The site addressed here on the hydrogenase maturation factor HypA sets a helix beside a β-strand and mixes small and branched hydrophobic residues with charged ones. A nanobody binding there has to cover nonpolar surface while compensating any polar groups it takes away from water. None of these binders has been made or assayed, and all structures and outcomes are predictions.

Target sequence: MHELAIAQQLVELAGEHARRAGARRVTRLNCRIGALRRLESDLMSSAFEIARAGTACEEAELVVECVPIRARCPICAQVFAVADWNWRCPDCAVEGEPLPGGDELELISIDADNELTPGAAEHES

Starting nanobody: DVQLVESGGGLVQPGGSLRLSCAASGDNVIFNSMGWYRQAPGKQRELVATITYDGYEKYADSVKGRFTISRDNAKNTVYLQMNSLRPEDTAVYYCNAIQEGYDGVPIKYWGQGTLVTVSS

The two are predicted to dock like this:
């Protein structure tokens, strides 16, 4: 459900950008998604397949850069990535202070082409 | 509609030269950046050179001093002059053009690729 809503938003946004630029087919969506969003990769893939159907993104690949949660140790000042929700500094074992970021939901770019095939009249709707 | 068409690839001996061209066809579109990438078999696509609309050039370290990128903004065409070619330059070369979108989301267009083979 959460993954489907996000996939629908990304597909709509990519389609709108393609339409405004005069591109007819999106081939790739390049996104940054923060780890704080807790998206399941299998669910995200399934949601994207559902969301892209019947759109300019129907044949598109979704490429996601995962943006990690980062924290700073209050003892040694080390900046570390929070993996598996473990907020402990790897050296000091104290809880780190959160740094900005990790909640990104960004369409960074799209890849597109304009496959214009003046084909048979049957393809018009 | 934007379509990128590369030309100029081929077979050349080491130390030789080739000039690649890529023309963008379709509506009058301004590309903020045009460039060349290459992909050898079994490797990821890598940057070779880019050039901005106002003429700022960037090169991969492996081609500096041997390759020269240029563009003709009136024709929406980018060129790659490749000199002192080496066997390691063998790859499929892809043209790339980047259009700035209305909300600042870039749109990247790719050509179909042209093969460059450097072999004795």
């Amino acid at each position: 459900m959460h993954e489907l809503a996000i996939a629908q938003q990304l597909v709509e946004l990519a389609g709108e950008h393609a339409r405004r630029a005069g591109a007819r087919r999106v081939t790739r969506l390049n996104c940054r998604i923060g780890a704080l969003r807790r998206l399941e990769s299998d669910l995200m893939s399934s949601a994207f397949e559902i969301a892209r159907a019947g759109t300019a993104c129907e044949e598109a690949e979704l490429v996601v850069e995962c943006v990690p949660i980062r924290a700073r140790c209050p003892i040694c000042a080390q900046v570390f990535a929070v993996a598996d929700w473990n907020w402990r500094c790897p050296d000091c074992a104290v809880e780190g202070e959160p740094l900005p970021g990790g909640d990104e939901l960004e369409l960074i770019s799209i890849d597109a082409d304009n496959e214009l095939t003046p084909g048979a009249a049957e393809h018009e709707s | 509609d934007v379509q990128l068409v590369e030309s100029g690839g081929g077979l050349v001996q080491p130390g030789g030269s080739l000039r690649l061209s890529c023309a963008a066809s379709g509506d009058n579109v301004i590309f903020n950046s045009m460039g060349w990438y290459r992909q050898a078999p079994g490797k990821q696509r890598e940057l070779v050179a880019t050039i901005t609309y106002d003429g700022y050039e960037k090169y991969a370290d492996s081609v500096k001093g041997r390759f020269t990128i240029s563009r003709d903004n009136a024709k929406n065409t980018v060129y790659l002059q490749m000199n002192s070619l080496r066997p390691e330059d063998t790859a499929v070369y892809y043209c790339n053009a980047i259009q700035e979108g209305y909300d600042g989301v870039p749109i990247k267009y790719w050509g179909q690729g042209t093969l460059v083979t450097v072999s004795s």

Residues are numbered sequentially along each chain, not by an antibody scheme. Each step mutates the reference, meaning the best design so far, and is compared with it.

In the starting model, binder residues P106 and K108 in CDR3 pair backbone to backbone with the target strand at I110 and A112. From the framework, D1 forms a salt bridge with target R24, and W110 hydrogen-bonds to target D111.

## Step 1: Q99Y

Q99Y, in CDR3, ranks worse than the starting design. The glutamine only grazes target A21 at the end of the helix, and the tyrosine variant cannot be placed reliably, so the contacts leave the loss unexplained.

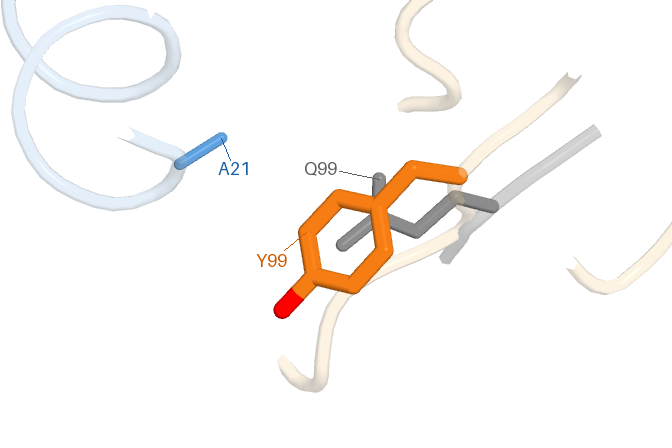
Q99Y beside target A21, with the old side chain in gray, the new one in orange and the target in blue. Each close-up shows one of several predicted models, with close polar atoms joined by dashes; the discussion ignores those that don't recur across predictions.

## Step 2: G101S

With G101S, predicted affinity is lower. This CDR3 glycine has no persistent target contact, and the serine variant's binding mode is uncertain. The loop may need a backbone shape that glycine adopts more easily.

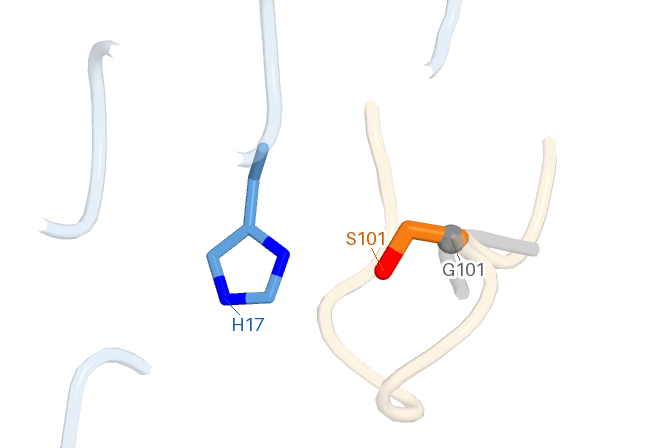
G101S shown with target H17.

## Step 3: K108M

K108M underperforms in silico. Besides its backbone pairing, the lysine rests against target D111, whereas the methionine variant yields no dependable complex. Methionine could form the same backbone bonds, so the cost may lie in removing a polar, positive group next to an aspartate.

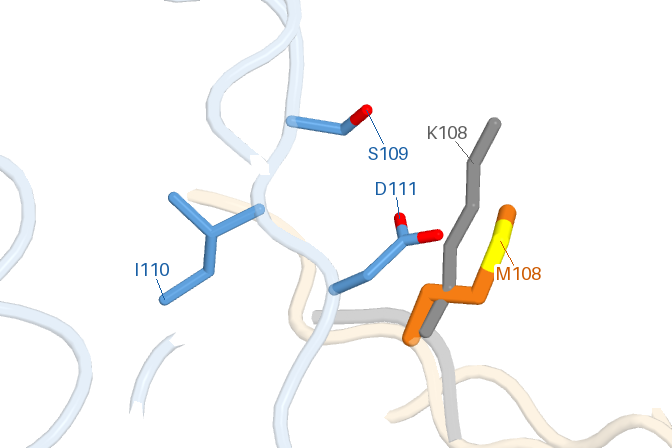
K108M superimposed on the reference pose, with target S109, I110 and D111.

## Step 4: V105N

The CDR3 mutation V105N gives a poorer predicted binder. Valine sits against target H17, L107 and S109, spanning helix and strand. The variant's placement is unresolved, but a polar amide is plausibly harder to bury beside a leucine than a compact hydrocarbon is.

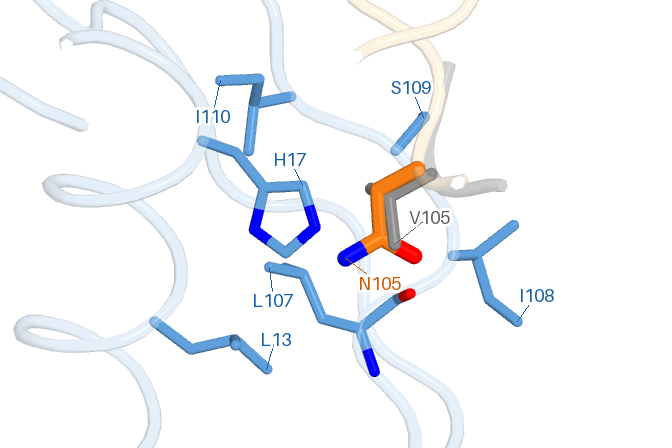
V105N overlaid on the reference pose, among target residues including H17, L107 and S109.

## Step 5: Y102G

Predicted affinity is lower for Y102G. The CDR3 tyrosine lies against R20 of the target helix, and without it no clear binding mode emerges. An aromatic ring suits the flat, charged end of arginine, and glycine probably gives up that contact while loosening the loop.

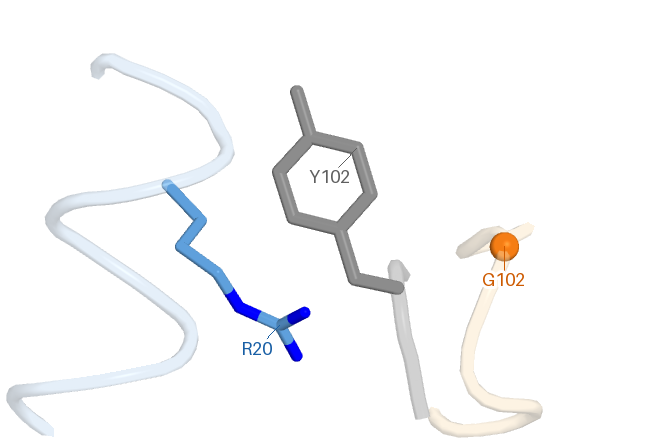
Y102G next to target R20.

## Step 6: Q99I

Q99I ranks worse, leaving the starting design as the reference. No trustworthy model shows what replaces the glutamine's marginal contact with target A21. As with tyrosine, added hydrophobic surface here does not help in this background.

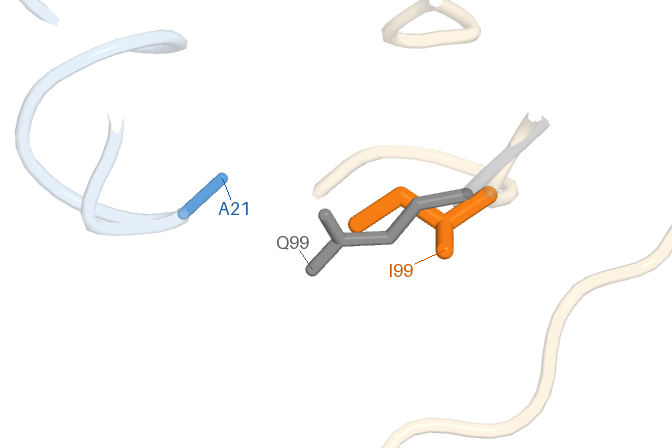
Q99I near target A21.

## Step 7: P106I, I107V and K108H

Together, the CDR3 mutations P106I, I107V and K108H outperform the reference in silico and are carried forward. Binder I106 keeps the proline's contact with target S109 and backbone bond to I110, and adds a backbone bond to target I108. Unlike proline, isoleucine has an amide hydrogen to donate, which may let the pairing extend. Binder V107 touches target A21 as well as I110, while H108 preserves the lysine's contacts.

Elsewhere, binder D103 gains a hydrogen bond to target H17, binder V2 pairs with the backbone of target G22, and binder D1 settles against target R24. Binder Y109 loses contact with target A112. The gain cannot be assigned to any one mutation.

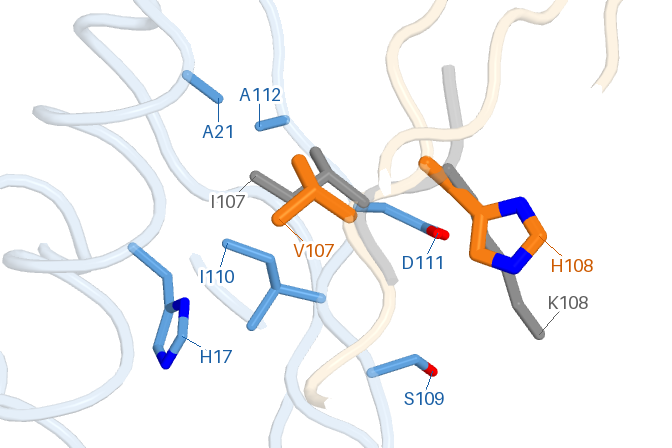
K108H and I107V with target H17, A21 and S109 through A112.

## Step 8: Y109P

Y109P, at the end of CDR3, ranks far worse. In the new reference, the tyrosine hydrogen-bonds to the backbone of target G22 and leans on A23. The variant has no reliable pose; proline probably both sacrifices these contacts and distorts the backbone next to the paired segment.

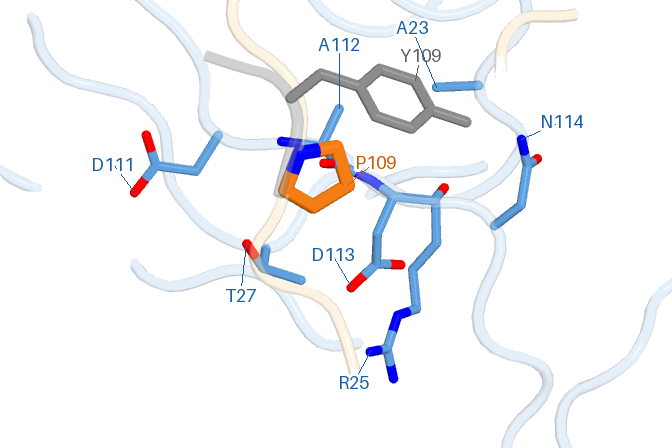
Y109P laid over the reference pose, with target residues including A23, D111 and A112.

## Step 9: Y109M

Y109M ranks far better and becomes the reference. Methionine gives up the hydrogen bond to target G22, keeps the contact with A23 and reaches A112. Its flexible, nonpolar chain likely fits between the two alanines better than a rigid ring does. Binder Q99 now also rests on target A21 and hydrogen-bonds to its backbone, and framework Q112 meets target L116.

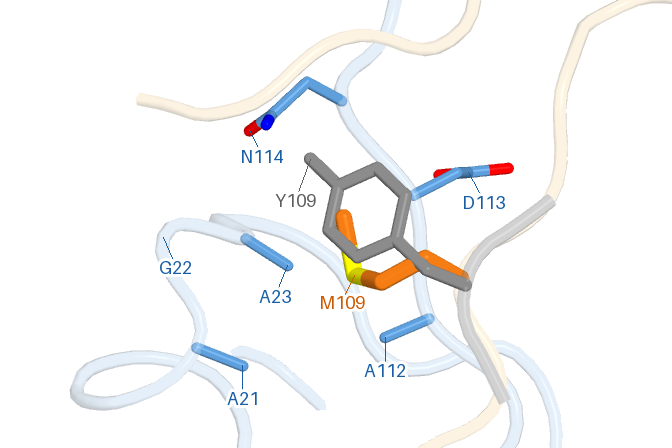
Y109M amid target A21 through A23 and A112 through N114.

## Step 10: Q99F

Predicted affinity is higher with Q99F, which is kept. Phenylalanine cannot make the glutamine's hydrogen bond, but it covers both R20 and A21 of the target. Binder V29 and M109 also come into contact with A21, while binder Q112 leaves target L116.

A nonpolar cluster around the helix end may account for the gain. Tyrosine and isoleucine were tried before positions 106 to 109 changed, so their poorer showing could reflect the surroundings, the side chains or both.

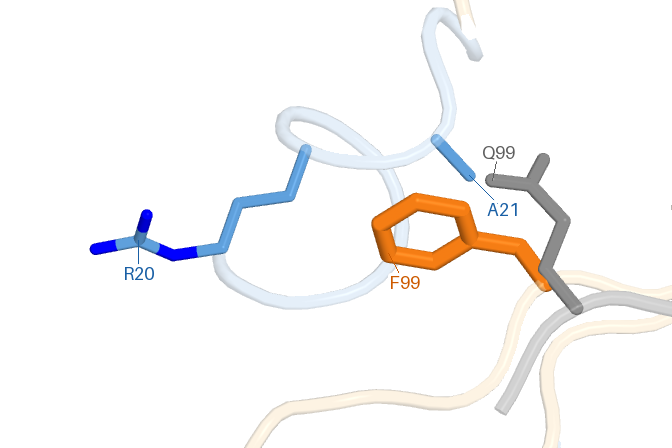
Q99F alongside target R20 and A21.

## Step 11: V105Q, V107M and H108N

Combining V105Q, V107M and H108N produces a far poorer predicted binder. In the reference, the two valines cover target H17, L107, A21 and I110 between them, and the histidine pairs with the strand beside target D111. The variant cannot be positioned with confidence. Longer side chains may crowd the space between helix and strand, though the three effects are inseparable.

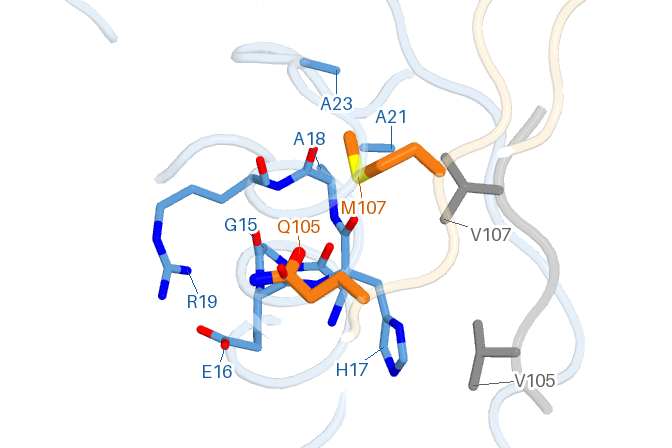
V105Q and V107M superimposed on the reference pose, with target residues including H17, A18 and A21.

## Step 12: V105Y

V105Y underperforms in silico by a wide margin. Tyrosine retains the valine's contact with target H17 but loses L107, and binder W110 loses its hydrogen bond to target D111. Taken with V105N, this suggests that the position needs a side chain both small and nonpolar.

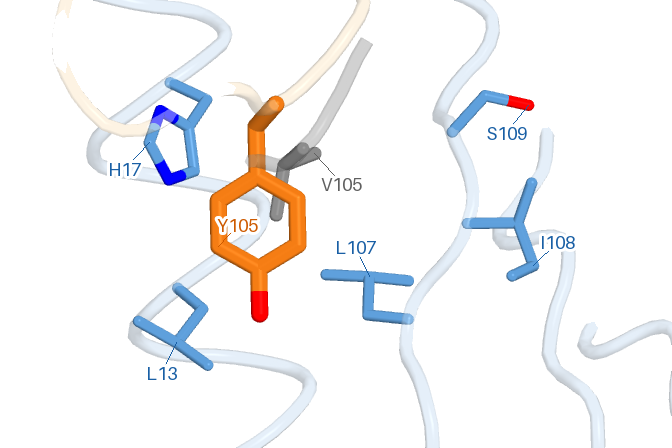
V105Y with target L13, H17 and L107 through S109.

## Step 13: V29I

V29I, in CDR1, leaves predicted affinity essentially unchanged and is not adopted. Valine rests on target A21, whereas isoleucine only brushes R20 and A21. Contacts of binder I106 with target S109 and binder Q112 with target E115 disappear at no evident cost.

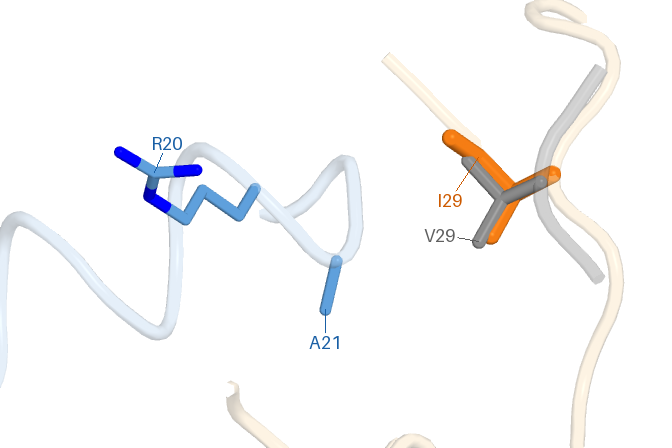
V29I near target R20 and A21.

## Step 14: V29F

The V29F variant ranks worse. The ring adds target R20 to the valine's A21 contact, and binder V105 gains target S109. However, binder F99, V107 and D1 lose their packing against target R20, H17 and R24, respectively. A second phenylalanine may compete with F99 for the same patch of helix.

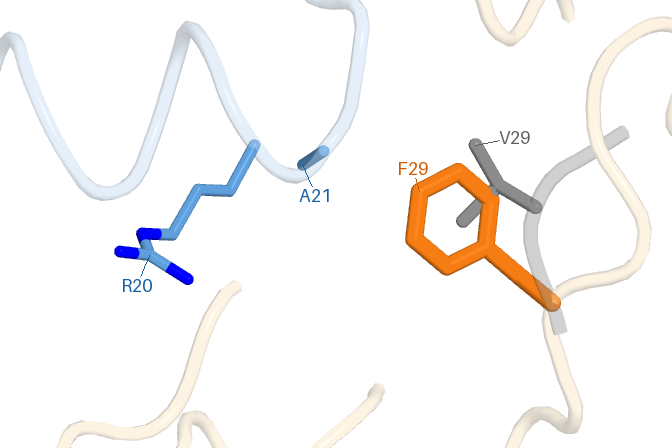
V29F beside target R20 and A21.

## Step 15: D103S

D103S, in CDR3, ranks about level with the reference, which is retained. Serine loses the aspartate's hydrogen bond to target H17 and finds no lasting partner. Binder Y102 gains target E16, while binder I106 loses target S109. The hydrogen bond seems either to add little or to be offset by the new contact.

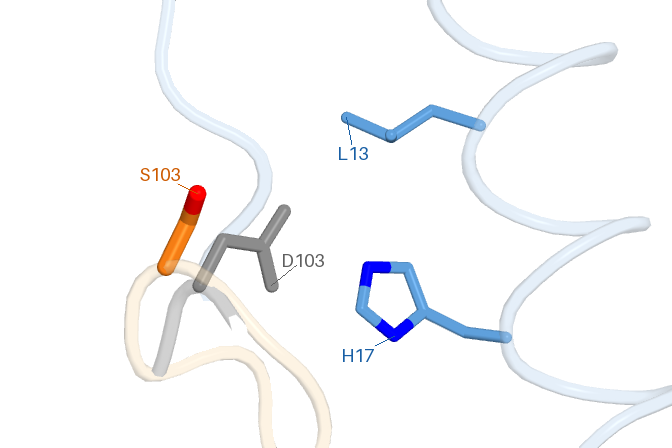
D103S with target L13 and H17.

## The resulting design

The best design is the reference from step 10. It carries Q99F, P106I, I107V, K108H and Y109M, ranks far better than the start, and has a confidently predicted interface.

Final sequence: DVQLVESGGGLVQPGGSLRLSCAASGDNVIFNSMGWYRQAPGKQRELVATITYDGYEKYADSVKGRFTISRDNAKNTVYLQMNSLRPEDTAVYYCNAIFEGYDGVIVHMWGQGTLVTVSS

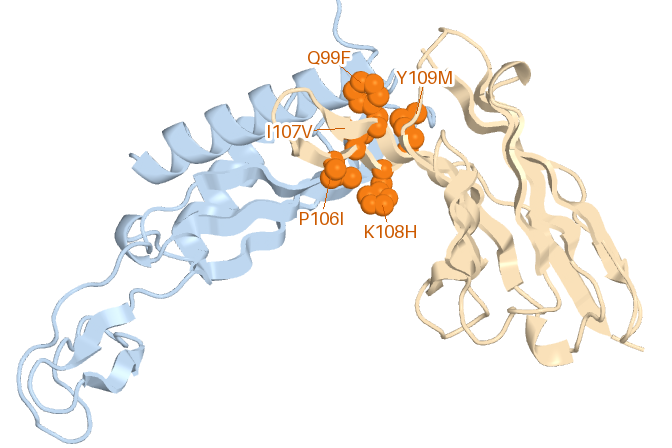
The whole final complex, with the target in pale blue, the binder in pale orange and side chains that differ from the start as orange spheres.

## What the target favors

The predictions favor a binder that pairs its backbone with the target strand, here through binder positions 106, 108 and 110 opposite target I108, I110 and A112. The preferred segment has a free backbone amide at 106, valine at 107 and a polar histidine at 108, although these were only introduced together.

Side chains then cover the helix and its junction with the strand. The models prefer a compact valine at 105 against target H17 and L107, and a flexible methionine at 109 among target A21, A23 and A112. With those in place, phenylalanine at 99 is favored over target R20 and A21, with a modest aliphatic residue at 29. Binder G101 and Y102 appear worth keeping, while 103 tolerates serine.

The predictions disfavor polar or bulky residues at 105, methionine at 108, proline at 109 and phenylalanine at 29.